The starting design was a 90-residue minibinder that lay with three of its strands against the strands of its target, the UPF0235 protein COY07_02810 from candidate phyla bacteria. All structures and binding effects here were model predictions, and experiments might show something different.

Target (possibly one domain of the protein): MNTKIVQLIEDLKAKSPLYIRVKVLPKSPKNEVVEVMEDGTYKIRIAAPAEGGKANAELIKFLKKALGANKITILSGKADRLKLIKVT

Starting binder: SPLNELRDFIKENGIDESVLKEIQIMIERGGGGRPKSLEKQKEKSNIQFIDVLLKEPDSKIVTIVVENKKGIHKTFKVDREEFKKYVENQ

Backbone model:
Amino acid sequence: MNTKIVQLIEDLKAKSPLYIRVKVLPKSPKNEVVEVMEDGTYKIRIAAPAEGGKANAELIKFLKKALGANKITILSGKADRLKLIKVT
Amino acid sequence: SPLNELRDFIKENGIDESVLKEIQIMIERGGGGRPKSLEKQKEKSNIQFIDVLLKEPDSKIVTIVVENKKGIHKTFKVDREEFKKYVENQ
């Protein structure tokens, strides 16, 4: 678990719901947070193809486990790599 | 039109149209941030979140996401220049 995930966990504990921007890199060998971009967007590798909602399902599973969240909702960008995510 | 739908949704949830000017500022910054008028209207408004998403800083189409306190969210994909003109004419 990298420093960027630890910060999100602390942010979620301090305030719920938490809203994060995510840029998804699909077809990756593993799920991981790569970096936080200059605008605060989390670049995340997802071990699933983009089509058929597979990357979305894997992203939700990954974030729910990594953040200890009750629910992950994609508010925008279900068909785009740039997504707005609500964490509760 | 997406712009009229956005205005109506904001208005229906207790936010005045000044927030549209703040959304334009968010677009000019390349997205992100929060309208300050929303923070001032917290107790009276039914909106809990607004964000602006751009695929690239110079994107022609911008995505505006608004969520009310009941968790109902709407996404508006608007032309950047059309939105700017719309705001200037309000």

On the binder's first strand, Q48 hydrogen-bonded to target Y19, while F49 rested against target Y19 and L84. Binder D51, V52 and L53 gathered around target R21, offering a salt bridge, a backbone hydrogen bond and nonpolar contact, respectively. In the following loop, K55 paired with target D80. The second strand set V65 against target L84 and E67 against target Y19 and K86, and the third brought H73 to target L75. This design was the initial running best.

The first design carried the swap E67->Q, which was predicted to impair binding severely. The binder's glutamate had hydrogen-bonded to target Y19 and formed a salt bridge with target K86. Glutamine has nearly the same shape but no charge, so the lost attraction to K86 was the likely cause. The model could not place this variant reliably, leaving its new contacts unknown.

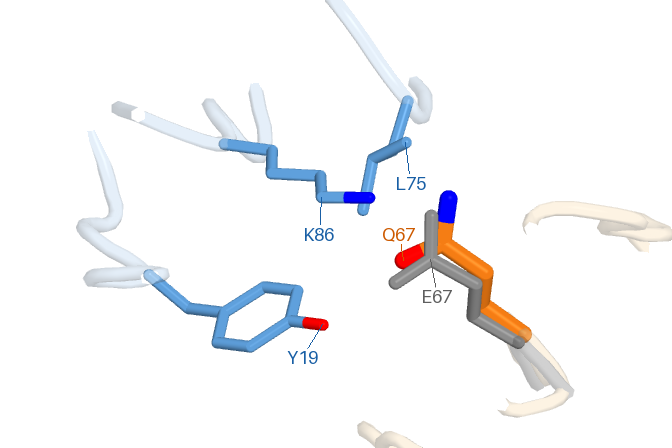
E67->Q, overlaid on the earlier pose near target Y19, L75 and K86, with the old side chain gray, the new one orange and target residues blue. The close-ups each come from a single predicted structure, whose polar contacts are dashed; only those that persist from model to model count as bonds in the text.

Q48->D, on the binder's first strand, was disfavored by the calculation. Glutamine had reached target Y19 with a hydrogen bond, whereas the aspartate variant found no dependable pose. A shorter, charged side chain may have fitted less well beside the tyrosine ring.

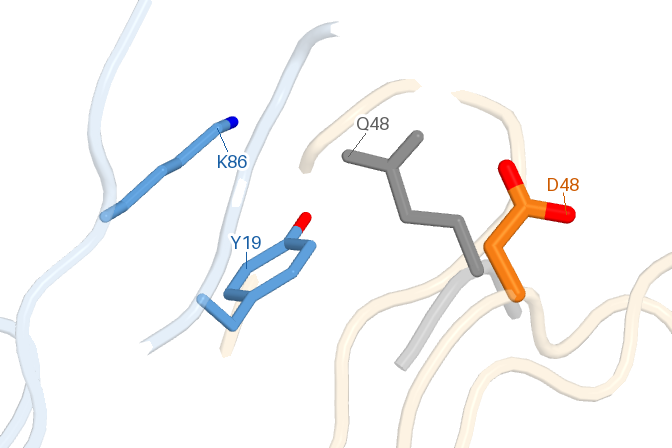
Q48->D beside target Y19 and K86.

With F49->Y, V65->L and E67->Y together, the modelled interface deteriorated sharply. These swaps enlarged both binder side chains lying against target L84 and removed the acid paired with target K86. No trustworthy arrangement emerged, and the harm could not be assigned to any single swap.

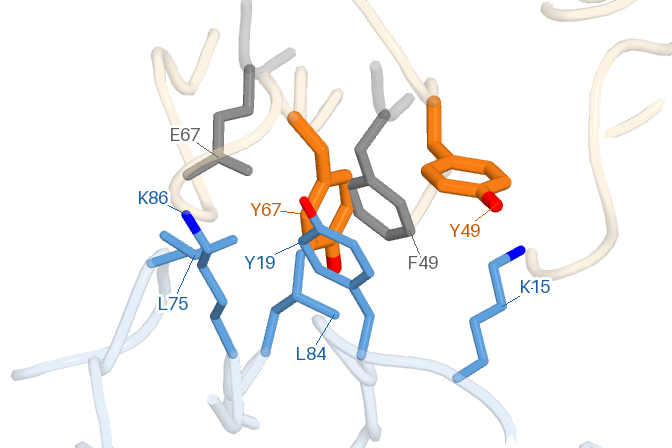
E67->Y and F49->Y, overlaid on the earlier pose near target Y19, L84 and K86.

L54->E left predicted binding about the same. The leucine, in a binder loop, had only grazed target L82, and glutamate did likewise. A position so peripheral apparently had little preference between a greasy side chain and a charged one. The starting design remained the running best.

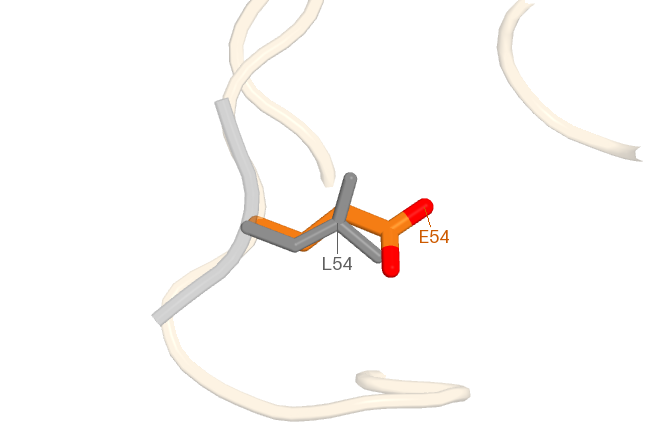
L54->E, with no target residue near enough to be drawn.

The next design combined G32->W, L53->N and E67->F, and its predicted binding was much weaker. It put a large ring in a binder loop that had skimmed target R21, made the leucine against R21 polar, and again took away the partner of target K86. Any of these could have contributed, and the pose was too uncertain to tell them apart.

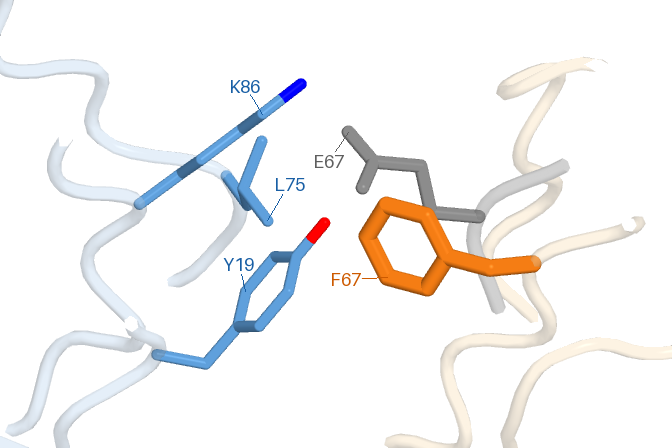
E67->F near target Y19, L75 and K86.

D51->L alone was strongly disfavored by the calculation. The aspartate on the binder's first strand had formed a salt bridge with target R21, and the leucine variant could not be docked with confidence. Leucine offers an arginine neither countercharge nor hydrogen bonds, and its extra bulk may also have been unwelcome.

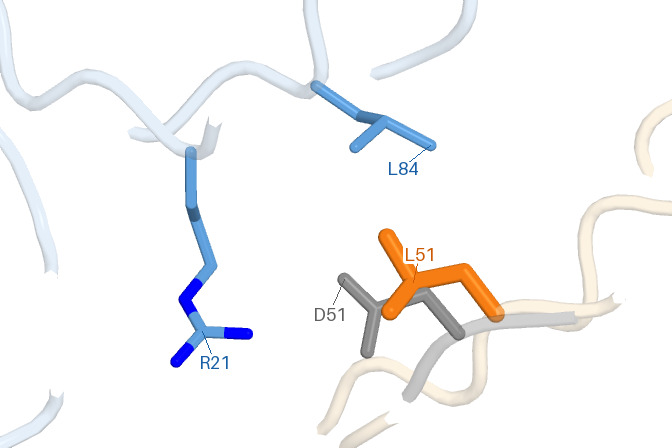
D51->L beside target R21 and L84.

For K55->W, the calculation showed no real change. The binder loop gave up its salt bridge to target D80, but the tryptophan lay against target K23, R81 and L82 and made a backbone hydrogen bond to K23. Elsewhere, binder T75 met target S76, and binder Q48 lost its hydrogen bond to target Y19. Gains and losses seemed to cancel, and the swap was not kept.

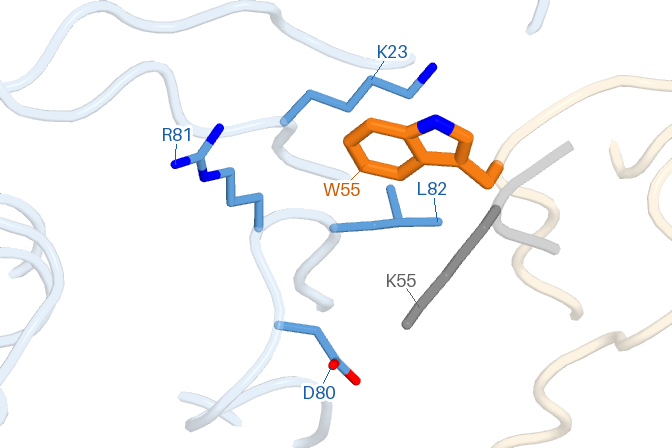
K55->W among target K23, D80, R81 and L82.

On the binder's third strand, H73->D was expected to hurt. Histidine had leaned on target L75 and hydrogen-bonded to its backbone. The variant's placement was unresolved, but a small, charged aspartate would plausibly cover a leucine less well than a ring does.

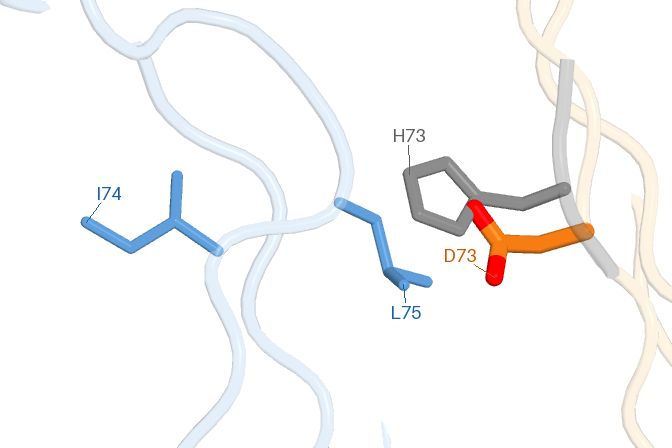
H73->D next to target I74 and L75.

Predicted binding was weaker with E67->R. The swap put a positive charge where the binder's glutamate had paired with target K86, and no convincing pose resulted. This again suggested a need for an acid, although it did not explain why reversing the charge cost less than neutralizing it.

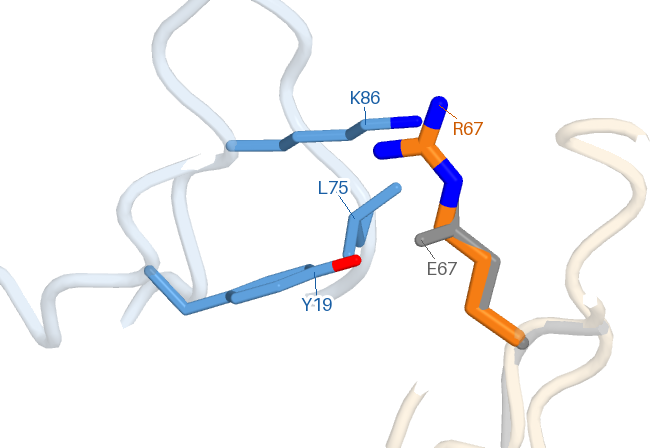
E67->R, overlaid on the earlier pose near target Y19, L75 and K86.

The calculation disfavored a design carrying F49->Y, L53->G and T63->V. Tyrosine added a hydroxyl to the ring that had lain against target Y19 and L84, glycine removed the side chain against target R21, and valine replaced a threonine that had hardly reached target S76. Glycine also tends to destabilize strands, but without a reliable pose the cause stayed open.

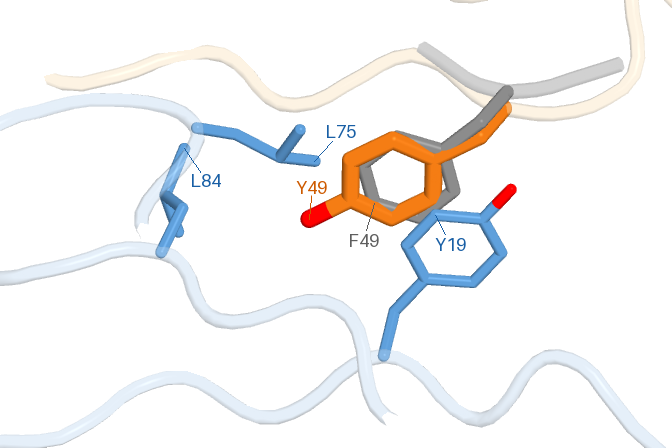
F49->Y near target Y19, L75 and L84.

Q48->N, F49->Y and E67->K were together predicted to impair binding greatly. All three binder positions had touched target Y19, and the lysine also brought a like charge to the site facing target K86. The model settled on no clear complex. Tyrosine at position 49 had appeared only alongside other swaps, so its own effect was unknown.

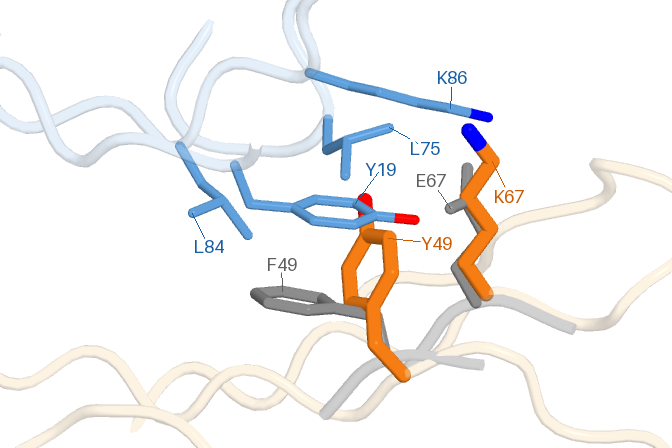
E67->K and F49->Y, overlaid on the earlier pose near target Y19, L84 and K86.

The modelled interface deteriorated badly with L53->Y, E67->D and H73->R. This design put a bulkier residue by target R21, shortened the acid facing target K86, and replaced the ring against target L75 with a long, charged chain. Its position on the target was uncertain, and the result spoke only for the combination.

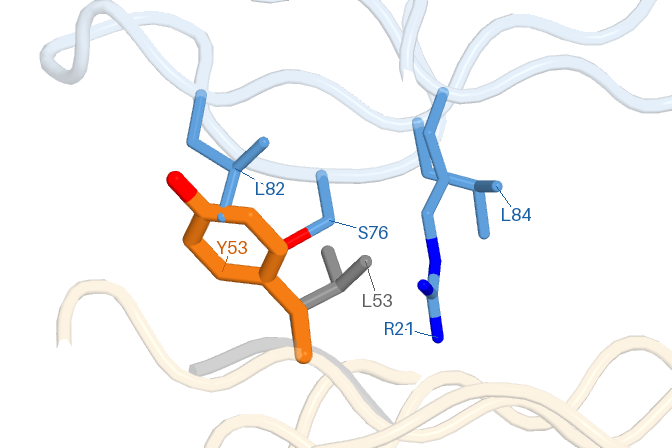
L53->Y, overlaid on the earlier pose near target R21, S76, L82 and L84.

E67->D by itself was predicted to improve binding, and this design became the running best. Aspartate kept the hydrogen bond to target Y19 and the salt bridge to target K86. A shorter acid has less flexibility to lose on binding and may have let the strands settle differently. Binder V65 gained contact with target L75, although binder H73 lost its hydrogen bond there and binder K42 came near the like-charged target K15. The preceding design's setback therefore probably came from its other swaps or from their combination with this one. A swap that fares poorly in a group can still deserve a test alone.

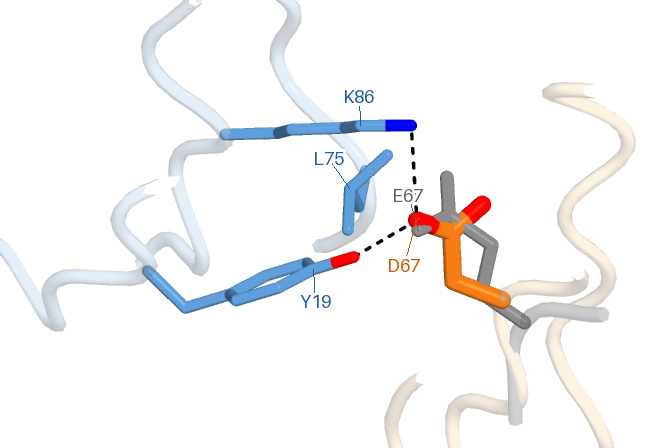
E67->D beside target Y19, L75 and K86.

Added to that design, F49->H made predicted binding much stronger and was carried into a new running best. Phenylalanine had touched both target Y19 and L84, whereas the smaller, more polar histidine touched only Y19, and binder D51 now lay against L84. The binder's G31 gained a backbone hydrogen bond to target R21 as V52 lost its own, and Q48 lost its hydrogen bond to target Y19. Binder K42 moved away from target K15, but binder R34 approached target R21, another pairing of like charges. The smaller ring may have allowed a better overall fit, though these mixed changes did not explain the size of the gain.

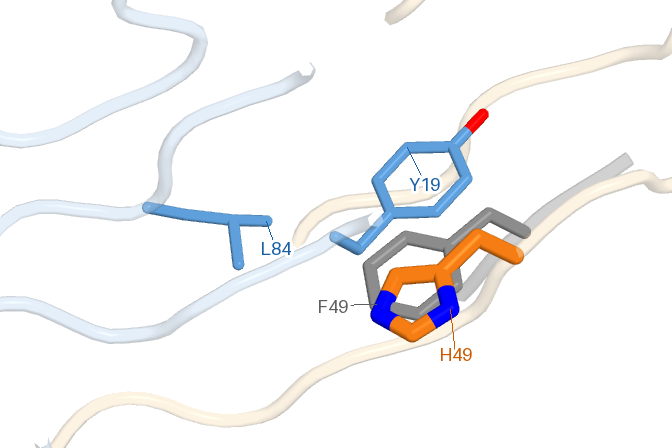
F49->H near target Y19 and L84.

V52->W was expected neither to help nor to hurt. In the running best, this binder valine made only glancing contact with target R21. Tryptophan lay against the arginine and restored the backbone hydrogen bond, but binder G31 lost its bond to the same residue. The exchange appeared even, and the swap was dropped.

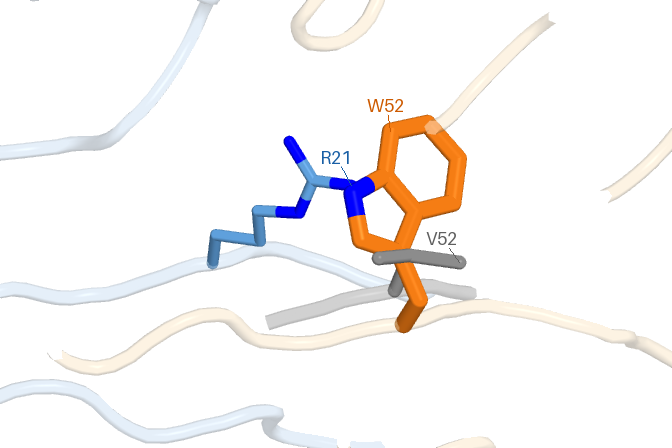
V52->W beside target R21.

Q48->W was expected to hurt considerably. Although no longer hydrogen-bonded, the binder's glutamine still nestled against target P17 and Y19, and the tryptophan variant had no well-defined pose. Taken with the earlier aspartate, this suggested that the site suited a neutral side chain of moderate size.

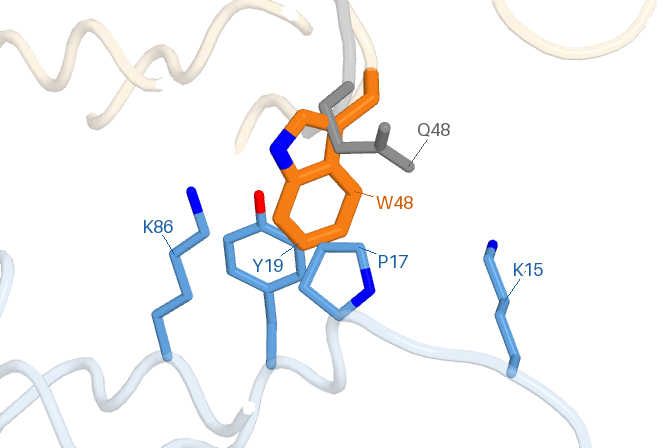
Q48->W, overlaid on the earlier pose near target K15, P17, Y19 and K86.

The calculation heavily disfavored V65->W. Valine, on the binder's second strand, had sat against target L75 and L84. Tryptophan kept L84, reached target R21 and hydrogen-bonded to target S76, while binder V52 regained its backbone bond and R34 left the vicinity of R21. However, the L75 contact disappeared, and binder D51 and L53 both came away from L84. The large ring probably disrupted a close fit around the target's leucines, at a cost its new contacts could not repay.

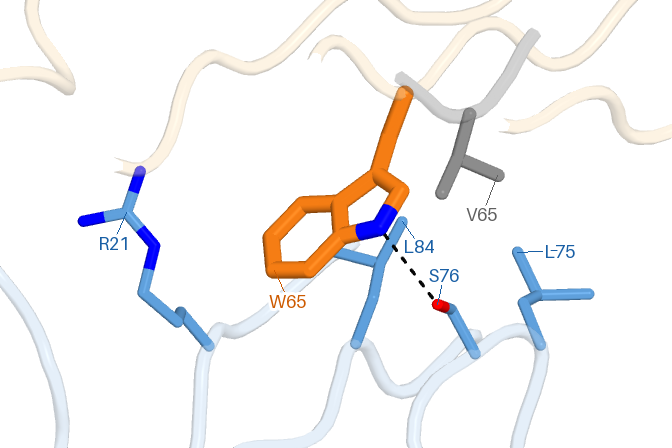
V65->W among target R21, L75, S76 and L84.

With L54->V, the modelled interface was essentially no better or worse. Valine brushed target L82 as lightly as leucine had, and neighboring binder K55 gained some contact with target D80. The position again looked tolerant, and the running best stood.

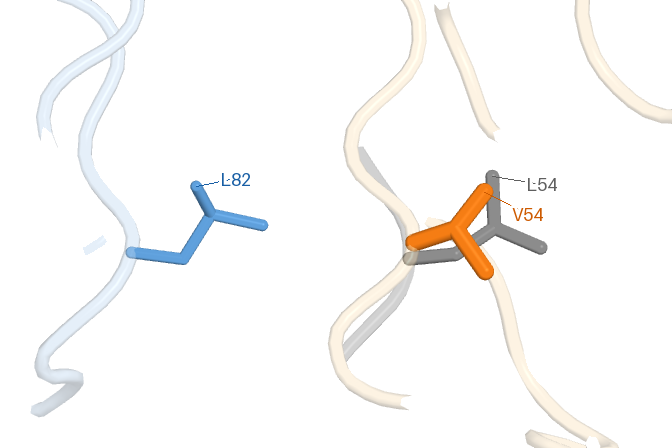
L54->V near target L82.

G32->V, R34->P and V52->F were jointly favored by the calculation and were carried forward. In the binder loop, valine rested against target R21 and D39, which glycine had only skimmed, and proline, with no lasting target contact, removed the positive charge near R21. On the first strand, F52 made a backbone hydrogen bond to R21. Binder E39 gained a salt bridge with target K15, though binder K42 drew near that lysine again, and binder L53 shifted from target L84 toward S76. The G31 hydrogen bond and the D51 salt bridge to R21 were both lost, so that bridge was evidently dispensable in this setting. Closer packing and less repulsion around R21 may have explained the gain, but no swap could be credited individually.

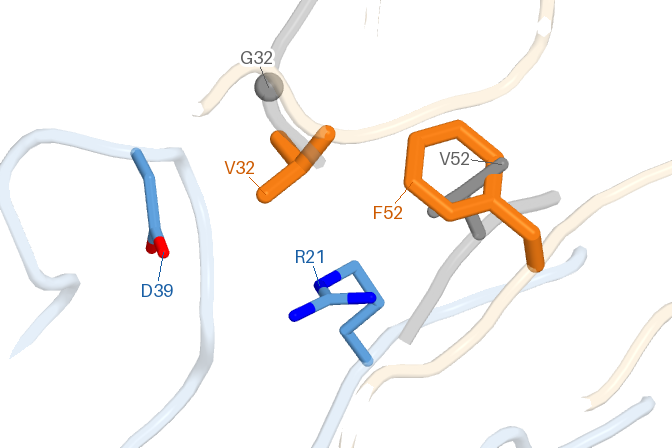
G32->V and V52->F near target R21 and D39.

That design was the best overall, combining G32->V, R34->P, F49->H, V52->F and E67->D. Its interface was modelled with confidence, and its predicted binding was much stronger than that of the starting design.

Final binder: SPLNELRDFIKENGIDESVLKEIQIMIERGGVGPPKSLEKQKEKSNIQHIDFLLKEPDSKIVTIVVDNKKGIHKTFKVDREEFKKYVENQ

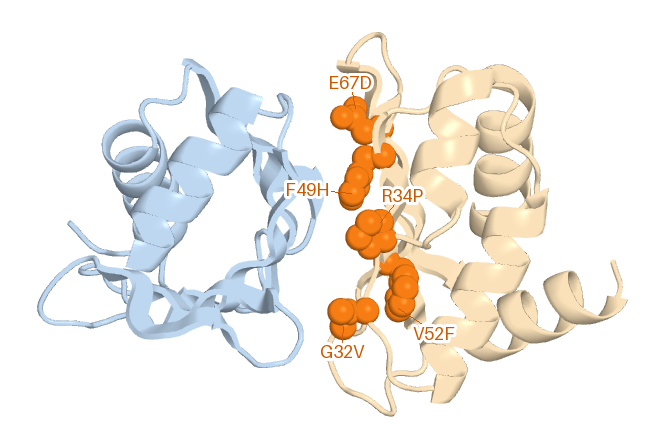
The whole final complex, with the target pale blue, the binder pale orange and the side chains that differ from the start as orange spheres.

For this target, the predictions favored a binder fitted closely to the strand surface formed by Y19, R21, L75, L84 and K86. Facing target Y19 and K86, binder position 67 called for an acid, preferably aspartate, with the small histidine ring at 49 and glutamine at 48 alongside. Target L75 and L84 were well served by a compact valine at binder position 65, with histidine at 73 also covering L75. Aspartate was preferred to leucine at binder position 51, even though its salt bridge did not persist. Around target R21, the predictions favored V32, P34 and F52 as a set, while binder positions 54 and 55 tolerated the changes tried. They argued against a neutral or positive residue at 67, aspartate at 48 or 73, and tryptophan at 48 or 65.